The target is the ATP-binding protein of a molybdenum ABC transporter from Alcaligenaceae, or possibly one domain of it. The binder is a 72-residue minibinder.

Target sequence: MDTNSPPLALAAIVHAGKGSADALLLEFVQELRAKNYRVCGLVQGPEIQKEGHSLRTVQDLDKGTLYPITQNLGSESTACCLDIGALLEASEVLRQALESPADLVIVNRFGIMEADGQGFNNEILALIDQGYAVLTVVAHTYLPAWREFTGGLAVELEPERQALWDWFENSRQAA

Starting binder: MSNFKLEFSSFKDFIRVLVETDDGKKAYVEVSKDPKVTMLDINEELQKKLPGYKFPIAVLREIAVFQRKHLN

The two are predicted to dock like this:
């Protein structure tokens, strides 16, 4: 298979699962915005409590809106229910990013749904097709699926501030 | 890593891709020479002929590059 195509402006922060790359990513977004870069998309939001259940959320970076994508069903059970409606609403944040300029679009995670070929994979495809730079997070467990999805055309980043900056600056020079 | 073999042909109004999967299935997939075609559109055409396969971005991009090259 010939891979002469130029690399995509697509990267994932790869982490080993104990530490969270979410804080690193948010600090990076804040630094970019302080330098007047336009950054939009979805990040991991806080867990919220509702009717005795904790809900894991994703958050719209622009509006701050929380989308409770999954629900934990109690402290003694880790069964989760996917909220398809919340997922669809969150995916619309990414689709709306296609309608305005952005220097970077964040997709909160490449996780189990994306590894199955679902989640936000279609929105990632649409963004990179239109020339946006996209940054996400992948746990080491899902790294094989990430490599299947990208076909080796994307960048895998150590969870370090300088790695993120080096990638971002390089991706802008290629544009 | 999944492997797909692709053979391209160009026709007046579309390209044709012979896609061979790593488990030996083959299909012809046709993609319009419309400049608005995206990789998502290409994936949709692939899914019509080879449902349930996960096509890497590299495969979708290779098809898109050929399609762009032959729009004229």
């Amino acid at each position: 298979m010939d891979t002469n195509s130029p690399p995509l402006a697509l990267a994932a922060i790869v982490h080993a699962g104990k530490g969270s790359a979410d804080a690193l990513l948010l600090e990076f977004v804040q630094e970019l915005r302080a330098k007047n870069y336009r950054v939009c998309g979805l990040v991991q939001g806080p867990e919220i409590q509702k009717e005795g259940h904790s809900l894991r959320t994703v958050q719209d970076l622009d509006k701050g809106t929380l989308y409770p994508i999954t629900q934990n069903l109690g402290s003694e059970s880790t069964a989760c229910c996917l909220d398809i409606g919340a997922l669809l609403e969150a995916s619309e944040v990414l689709r709306q990013a296609l309608e305005s300029p952005a220097d970077l679009v964040i997709v909160n995670r490449f996780g189990i749904m994306e590894a199955d070929g679902q989640g936000f994979n279609n929105e990632i495809l649409a963004l990179i097709d239109q020339g946006y730079a996209v940054l996400t997070v992948v746990a080491h467990t899902y790294l094989p699926a990430w490599r299947e999805f990208t076909g080796g055309l994307a960048v895998e980043l150590e969870p370090e501030r300088q790695a993120l900056w080096d990638w971002f600056e390089n991706s802008r020079q290629a544009a | 890593m999944s492997n797909f073999k692709l053979e391209f042909s160009s026709f007046k109004d579309f390209i044709r891709v012979l896609v061979e999967t790593d488990d030996g299935k083959k299909a012809y997939v046709e993609v319009s020479k419309d400049p608005k075609v995206t990789m998502l559109d290409i994936n949709e055409e692939l899914q019509k002929k080879l449902p349930g396969y996960k096509f890497p971005i590299a495969v979708l991009r290779e098809i898109a590059v050929f399609q762009r090259k032959h729009l004229n």

The site takes in the target's N-terminal stretch around Pro6 and Leu8, a helical surface from Ala115 to Asp129, and the segment from Arg147 to Leu153. Every structure and binding effect here comes from computation, not from measurement. All mutations are in the binder, and each mutant is made from and compared with the template, meaning the best design so far.

## Glutamate at 56

We begin with glutamate in place of Pro56, a loop residue that rests against the target's Glu148. This mutant should bind much less avidly than the template. It has no reliable docked structure. Losing proline may loosen the loop leading into the binder's second helix, and the new negative charge could repel Glu148.

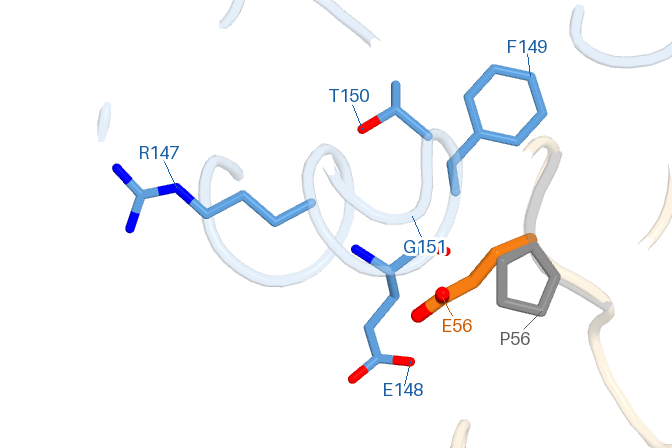
Glutamate in place of Pro56, overlaid on the template's pose near target residues Arg147 to Gly151, with the old side chain gray, the new one orange and the target blue. The close-ups each come from a single predicted structure, whose polar contacts are dashed; a bond that most other predictions lack is treated as absent in the text.

## Leucine at 58

Next comes leucine in place of Ala58, which sits in the second helix against the target's Gly151 and Leu153. The mutant is probably about as good a binder as the template, which stays. Leucine keeps both contacts and reaches the target's Met1, while binder Pro56 leaves target Glu148. There seems to be room for a larger hydrophobic group, but little reward.

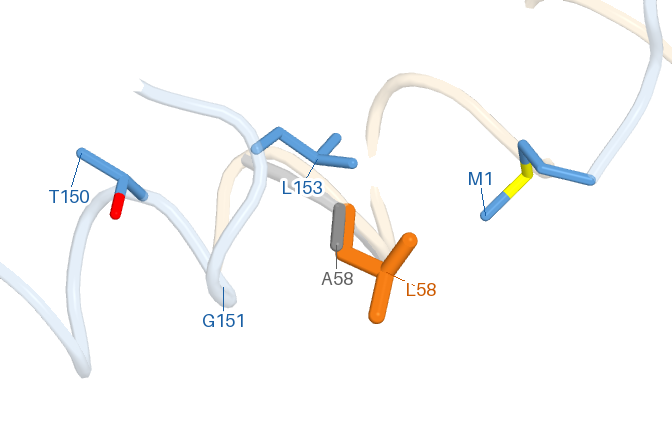
Leucine in place of Ala58, with the target's Met1, Gly151 and Leu153.

## Alanine at 62

This mutant has alanine in place of Glu62, a second-helix residue that only grazes the target's Met1. The predicted outcome is a gain of affinity, and it becomes the template.

Alanine makes no lasting target contact, but the interface shifts. Binder Arg68 gains a salt bridge to target Asp129, and the backbone of binder Met39 hydrogen-bonds to the same aspartate. Meanwhile the binder's Pro56, Ile57 and Arg61 lose packing against the target's Glu148, Leu8 and Pro6, respectively. The benefit looks indirect: alanine favors helices, and removing a charge may let this one settle differently.

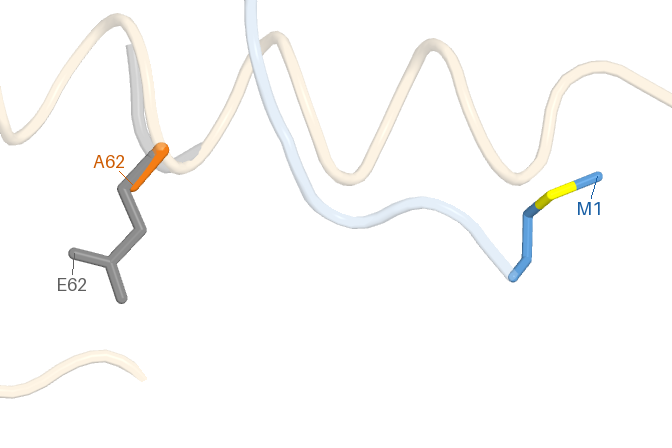
Alanine in place of Glu62, with the target's Met1.

## Methionine at 40

In the first helix, we have methionine in place of Leu40, which lies against the target's Asn122 and Leu125. The mutant should bind far less avidly than the template, and its placement on the target is uncertain. Both side chains are hydrophobic, so shape is the likely issue: compact, branched leucine may fit where a flexible methionine does not.

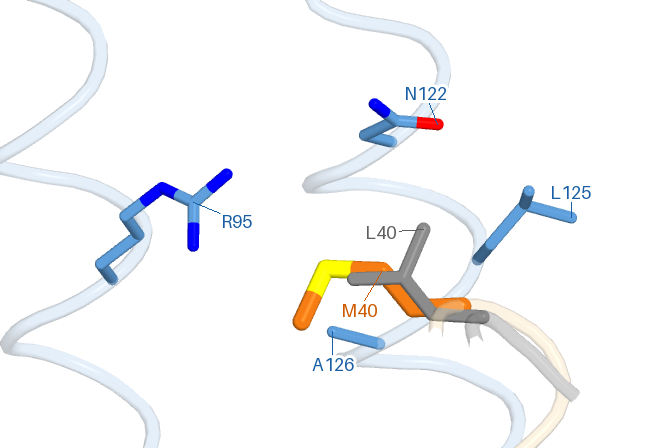
Methionine in place of Leu40, near the target's Asn122, Leu125 and Ala126.

## Phenylalanine at 39

Next door comes phenylalanine in place of Met39. The methionine touches the target's Leu125, Ile128 and Asp129, and its backbone hydrogen-bonds to Asp129. The mutant is probably an equally good binder, so the template stays. The ring exchanges Leu125 for the target's Leu8 and keeps the other contacts, which looks like an even trade of hydrophobic surface.

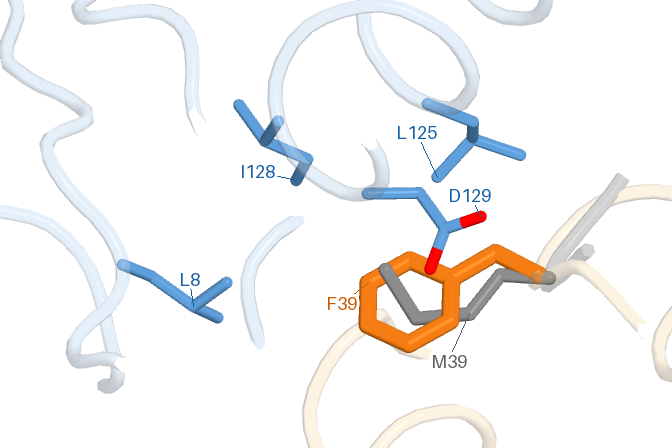
Phenylalanine in place of Met39, with the target's Leu8, Leu125, Ile128 and Asp129.

## Lysine at 56

Here we have lysine in place of Pro56, which now just brushes the target's Glu148, Phe149 and Gly151. The prediction is a large loss of affinity, with no dependable binding arrangement. Since both charges fare badly, repulsion from Glu148 cannot be the whole story. Proline's rigid ring may matter more than its light contacts, perhaps by positioning binder Ile57 against target Phe149.

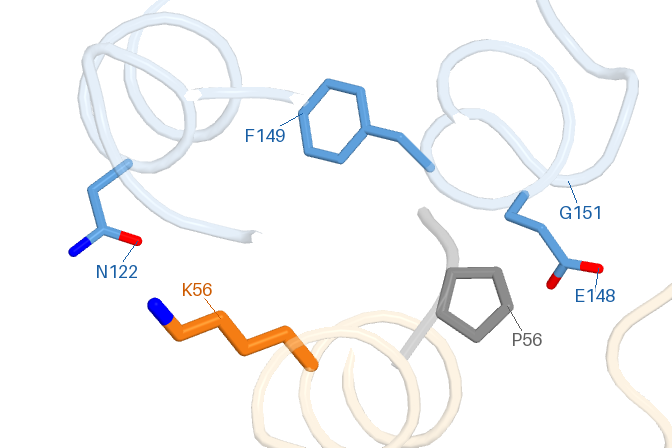
Lysine in place of Pro56, overlaid on the template's pose near the target's Glu148, Phe149 and Gly151.

## Tyrosine at 2

Near the binder's N-terminus comes tyrosine in place of Ser2, whose backbone hydrogen-bonds to the target's Glu148. This mutant should bind less avidly than the template. Tyrosine finds no steady partner, and the salt bridge from binder Arg68 to target Asp129 also disappears. The bulky ring may disturb how the binder sits.

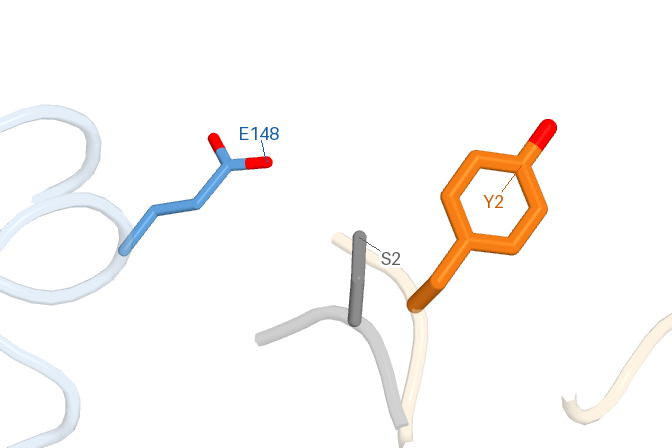
Tyrosine in place of Ser2, with the target's Glu148.

## Isoleucine at 39

This mutant carries isoleucine in place of Met39, the residue lying across the target's Leu125, Ile128 and Asp129. It is probably a much weaker binder than the template, and no convincing complex emerges. Unlike methionine and phenylalanine, isoleucine branches right beside the backbone, which may crowd the helix or limit its reach toward the target.

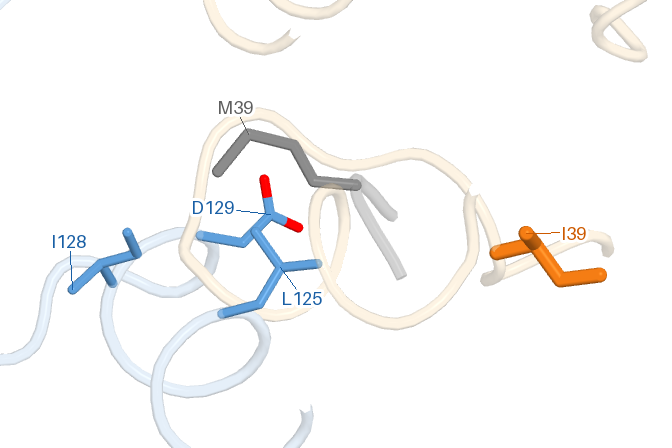
Isoleucine in place of Met39, overlaid on the template's pose near the target's Leu125, Ile128 and Asp129.

## Histidine at 40

Now comes histidine in place of Leu40, the binder's contact with target Asn122 and Leu125. The predicted outcome is a steep drop in affinity, without a trustworthy docked structure. A flat, polar ring is probably a poor partner for Leu125. Together with the methionine result, this suggests the spot needs leucine's shape as well as its hydrophobicity.

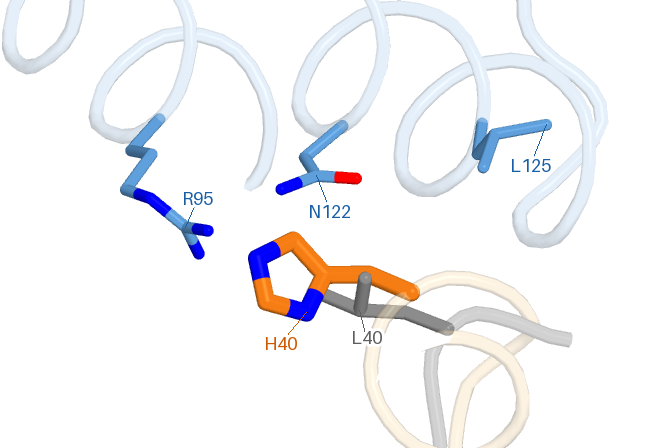
Histidine in place of Leu40, near the target's Arg95, Asn122 and Leu125.

## Tryptophan at 54

The mutation here is tryptophan in place of Lys54. This loop lysine hydrogen-bonds to the backbone of target Ala115, and both touches and forms a salt bridge with target Asp116. The mutant should bind far less avidly than the template, and its position is unresolved. A bulky, neutral ring is unlikely to replace a slender, positively charged side chain on this polar patch.

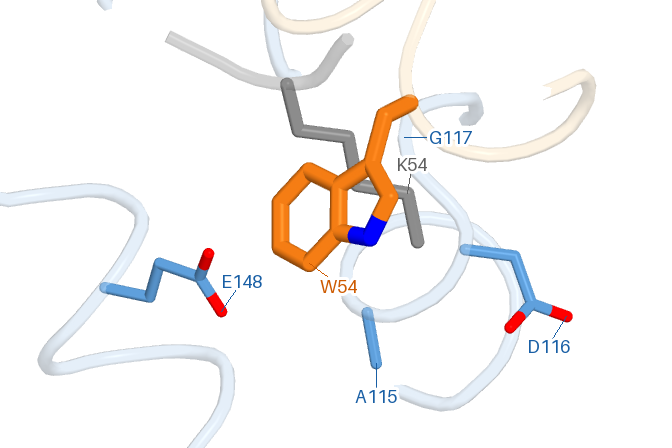
Tryptophan in place of Lys54, near the target's Ala115, Asp116 and Gly117.

## Asparagine at 2, arginine at 56

Two mutations come together: asparagine in place of Ser2 and arginine in place of Pro56. The serine's backbone bonds to target Glu148, while the proline skims target Glu148, Phe149 and Gly151. The mutant is probably much the weaker binder, with no reliable placement. The result fits the earlier losses on replacing proline, though the two effects cannot be separated.

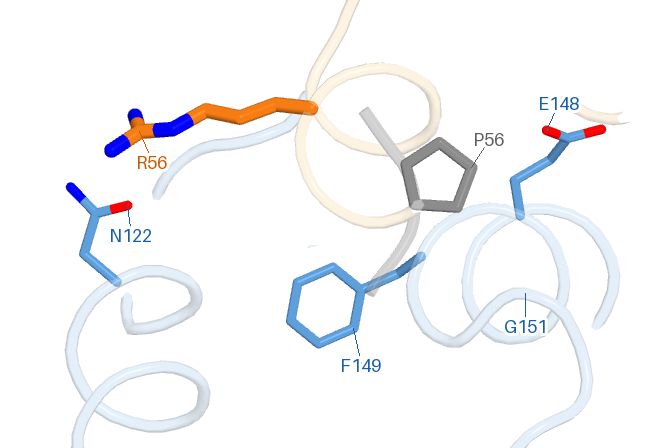
Arginine in place of Pro56, overlaid on the template's pose near the target's Glu148, Phe149 and Gly151.

## Threonine at 1, histidine at 39

This pair is threonine in place of the binder's Met1, which touches target Gly151, and histidine in place of Met39, which covers target Leu125, Ile128 and Asp129. A large loss of affinity is predicted, and the docking is uncertain. Histidine may be too polar for a patch that accepts phenylalanine, but the threonine could also contribute.

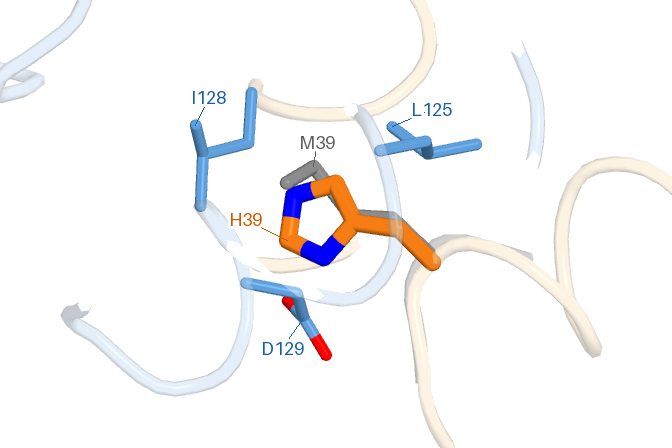
Histidine in place of Met39, overlaid on the template's pose near the target's Leu125, Ile128 and Asp129.

## Arginine at 54, glutamate at 58

Next are arginine in place of Lys54, the partner of target Ala115 and Asp116, and glutamate in place of Ala58, which meets target Gly151 and Leu153. The mutant should bind much less avidly than the template, and no dependable complex appears. Glutamate may bury a charge against Leu153, or arginine's broader tip may fit poorly. Neither is tested alone.

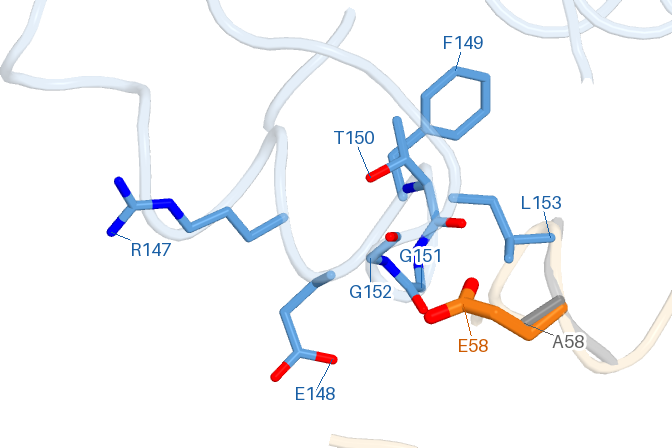
Glutamate in place of Ala58, overlaid on the template's pose near target residues Arg147 to Leu153.

## Glutamine at 43

Back in the first helix, we have glutamine in place of Asn43, which hardly reaches the target's Asn122 and Leu125. This mutant is probably a far stronger binder, and it becomes the template. Glutamine hydrogen-bonds to Asn122, and binder Lys54 gains a hydrogen bond to the backbone of target Asp116. One extra methylene seems to bring the amide within reach of its partner, and glutamine also suits a helix better than asparagine does.

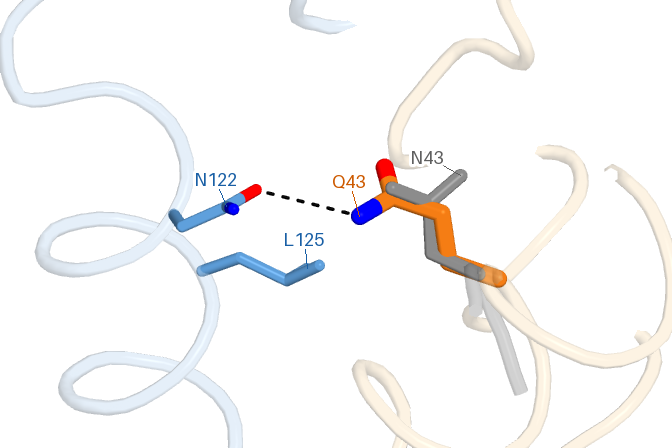
Glutamine in place of Asn43, with the target's Asn122 and Leu125.

## Leucine at 31, isoleucine at 65

This mutant combines leucine in place of Val31, a third-strand residue with no steady target contact, and isoleucine in place of Val65, a second-helix residue that grazes target Ser5. The predicted outcome is a gain of affinity, and both mutations enter the template. The contacts are essentially unchanged and do not explain it. Better packing within the binder is possible, but neither mutation can be credited alone.

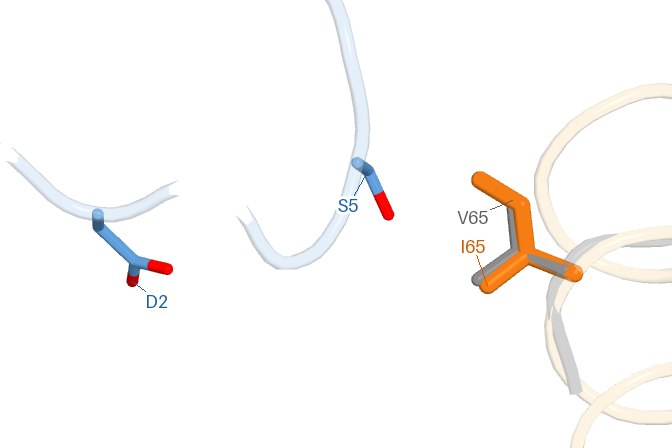
Isoleucine in place of Val65, with the target's Asp2 and Ser5.

## Glycine at 2

Now comes glycine in place of Ser2, which hydrogen-bonds to target Glu148 through both backbone and side chain. The mutant should bind about as avidly as the template, which is kept. Glycine loses those bonds, and binder Lys54 loses its bond to the backbone of target Asp116. These links appear dispensable, so tyrosine's earlier cost more likely came from bulk.

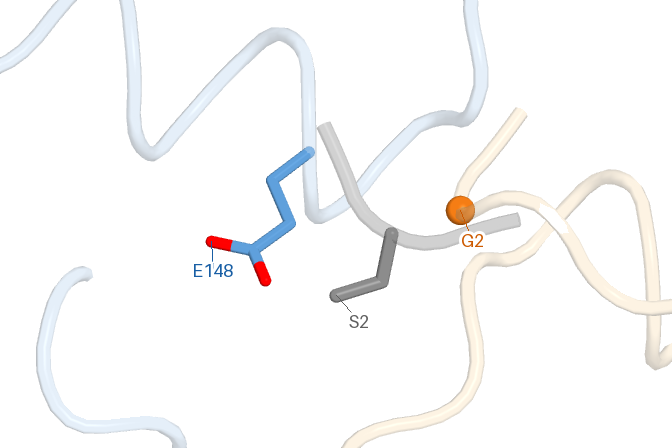
Glycine in place of Ser2, with the target's Glu148.

## Methionine at 40, asparagine at 43

Here we have methionine in place of Leu40, which contacts target Asn122 and Leu125, and asparagine in place of Gln43, which hydrogen-bonds to Asn122. The mutant is probably a far weaker binder than the template. Methionine touches Asn122 but loses Leu125, and asparagine holds no steady contact. Earlier single mutants favored leucine and glutamine at these positions, so both changes likely contribute.

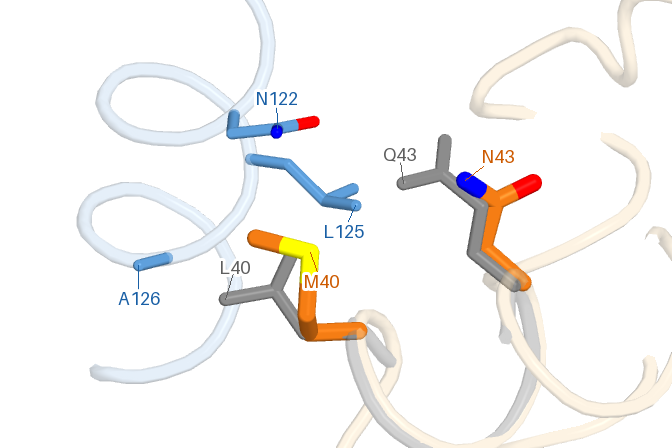
Methionine in place of Leu40 and asparagine in place of Gln43, with the target's Asn122, Leu125 and Ala126.

## What the target wants

The best design carries Leu31, Gln43, Ala62 and Ile65. It is predicted to bind far more strongly than the starting binder, and its interface is modelled with confidence.

Final binder: MSNFKLEFSSFKDFIRVLVETDDGKKAYVELSKDPKVTMLDIQEELQKKLPGYKFPIAVLRAIAIFQRKHLN

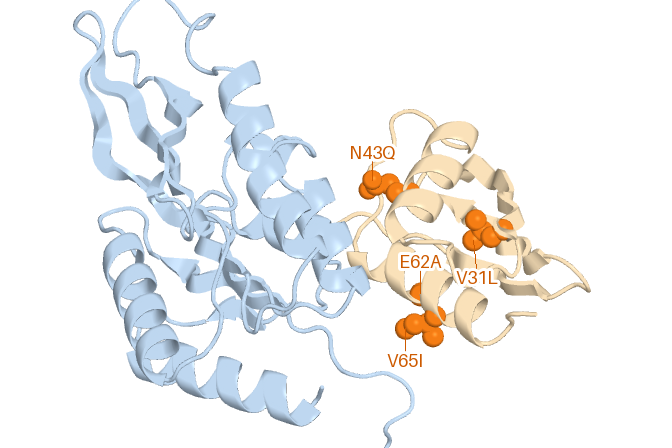
The whole final complex, with the target pale blue, the binder pale orange and the side chains that differ from the start as orange spheres.

The predictions favor hydrophobic cover for the target's Leu125 and Ile128, with leucine at binder position 40 and methionine or phenylalanine at 39. The binder's Ile57 and Leu60, never varied, complete that patch. Backbone hydrogen bonds join binder Ile57 and Ala58 to target Phe149 and Thr150, and position 58 accepts alanine or leucine.

Around this core, the predictions favor glutamine at 43 to reach target Asn122, lysine at 54 beside target Asp116, and proline at 56, probably for loop shape. Binder Arg61 and Arg68, also never varied, bond to the backbone of target Pro6 and to target Asp129, respectively. Away from the main contacts, alanine is preferred to glutamate at 62, and Leu31 and Ile65 help as a pair.

The predictions argue against charged replacements for the binder's Pro56, isoleucine at 39, methionine or histidine at 40, the shorter asparagine at 43, and bulky aromatic rings at 2 or 54.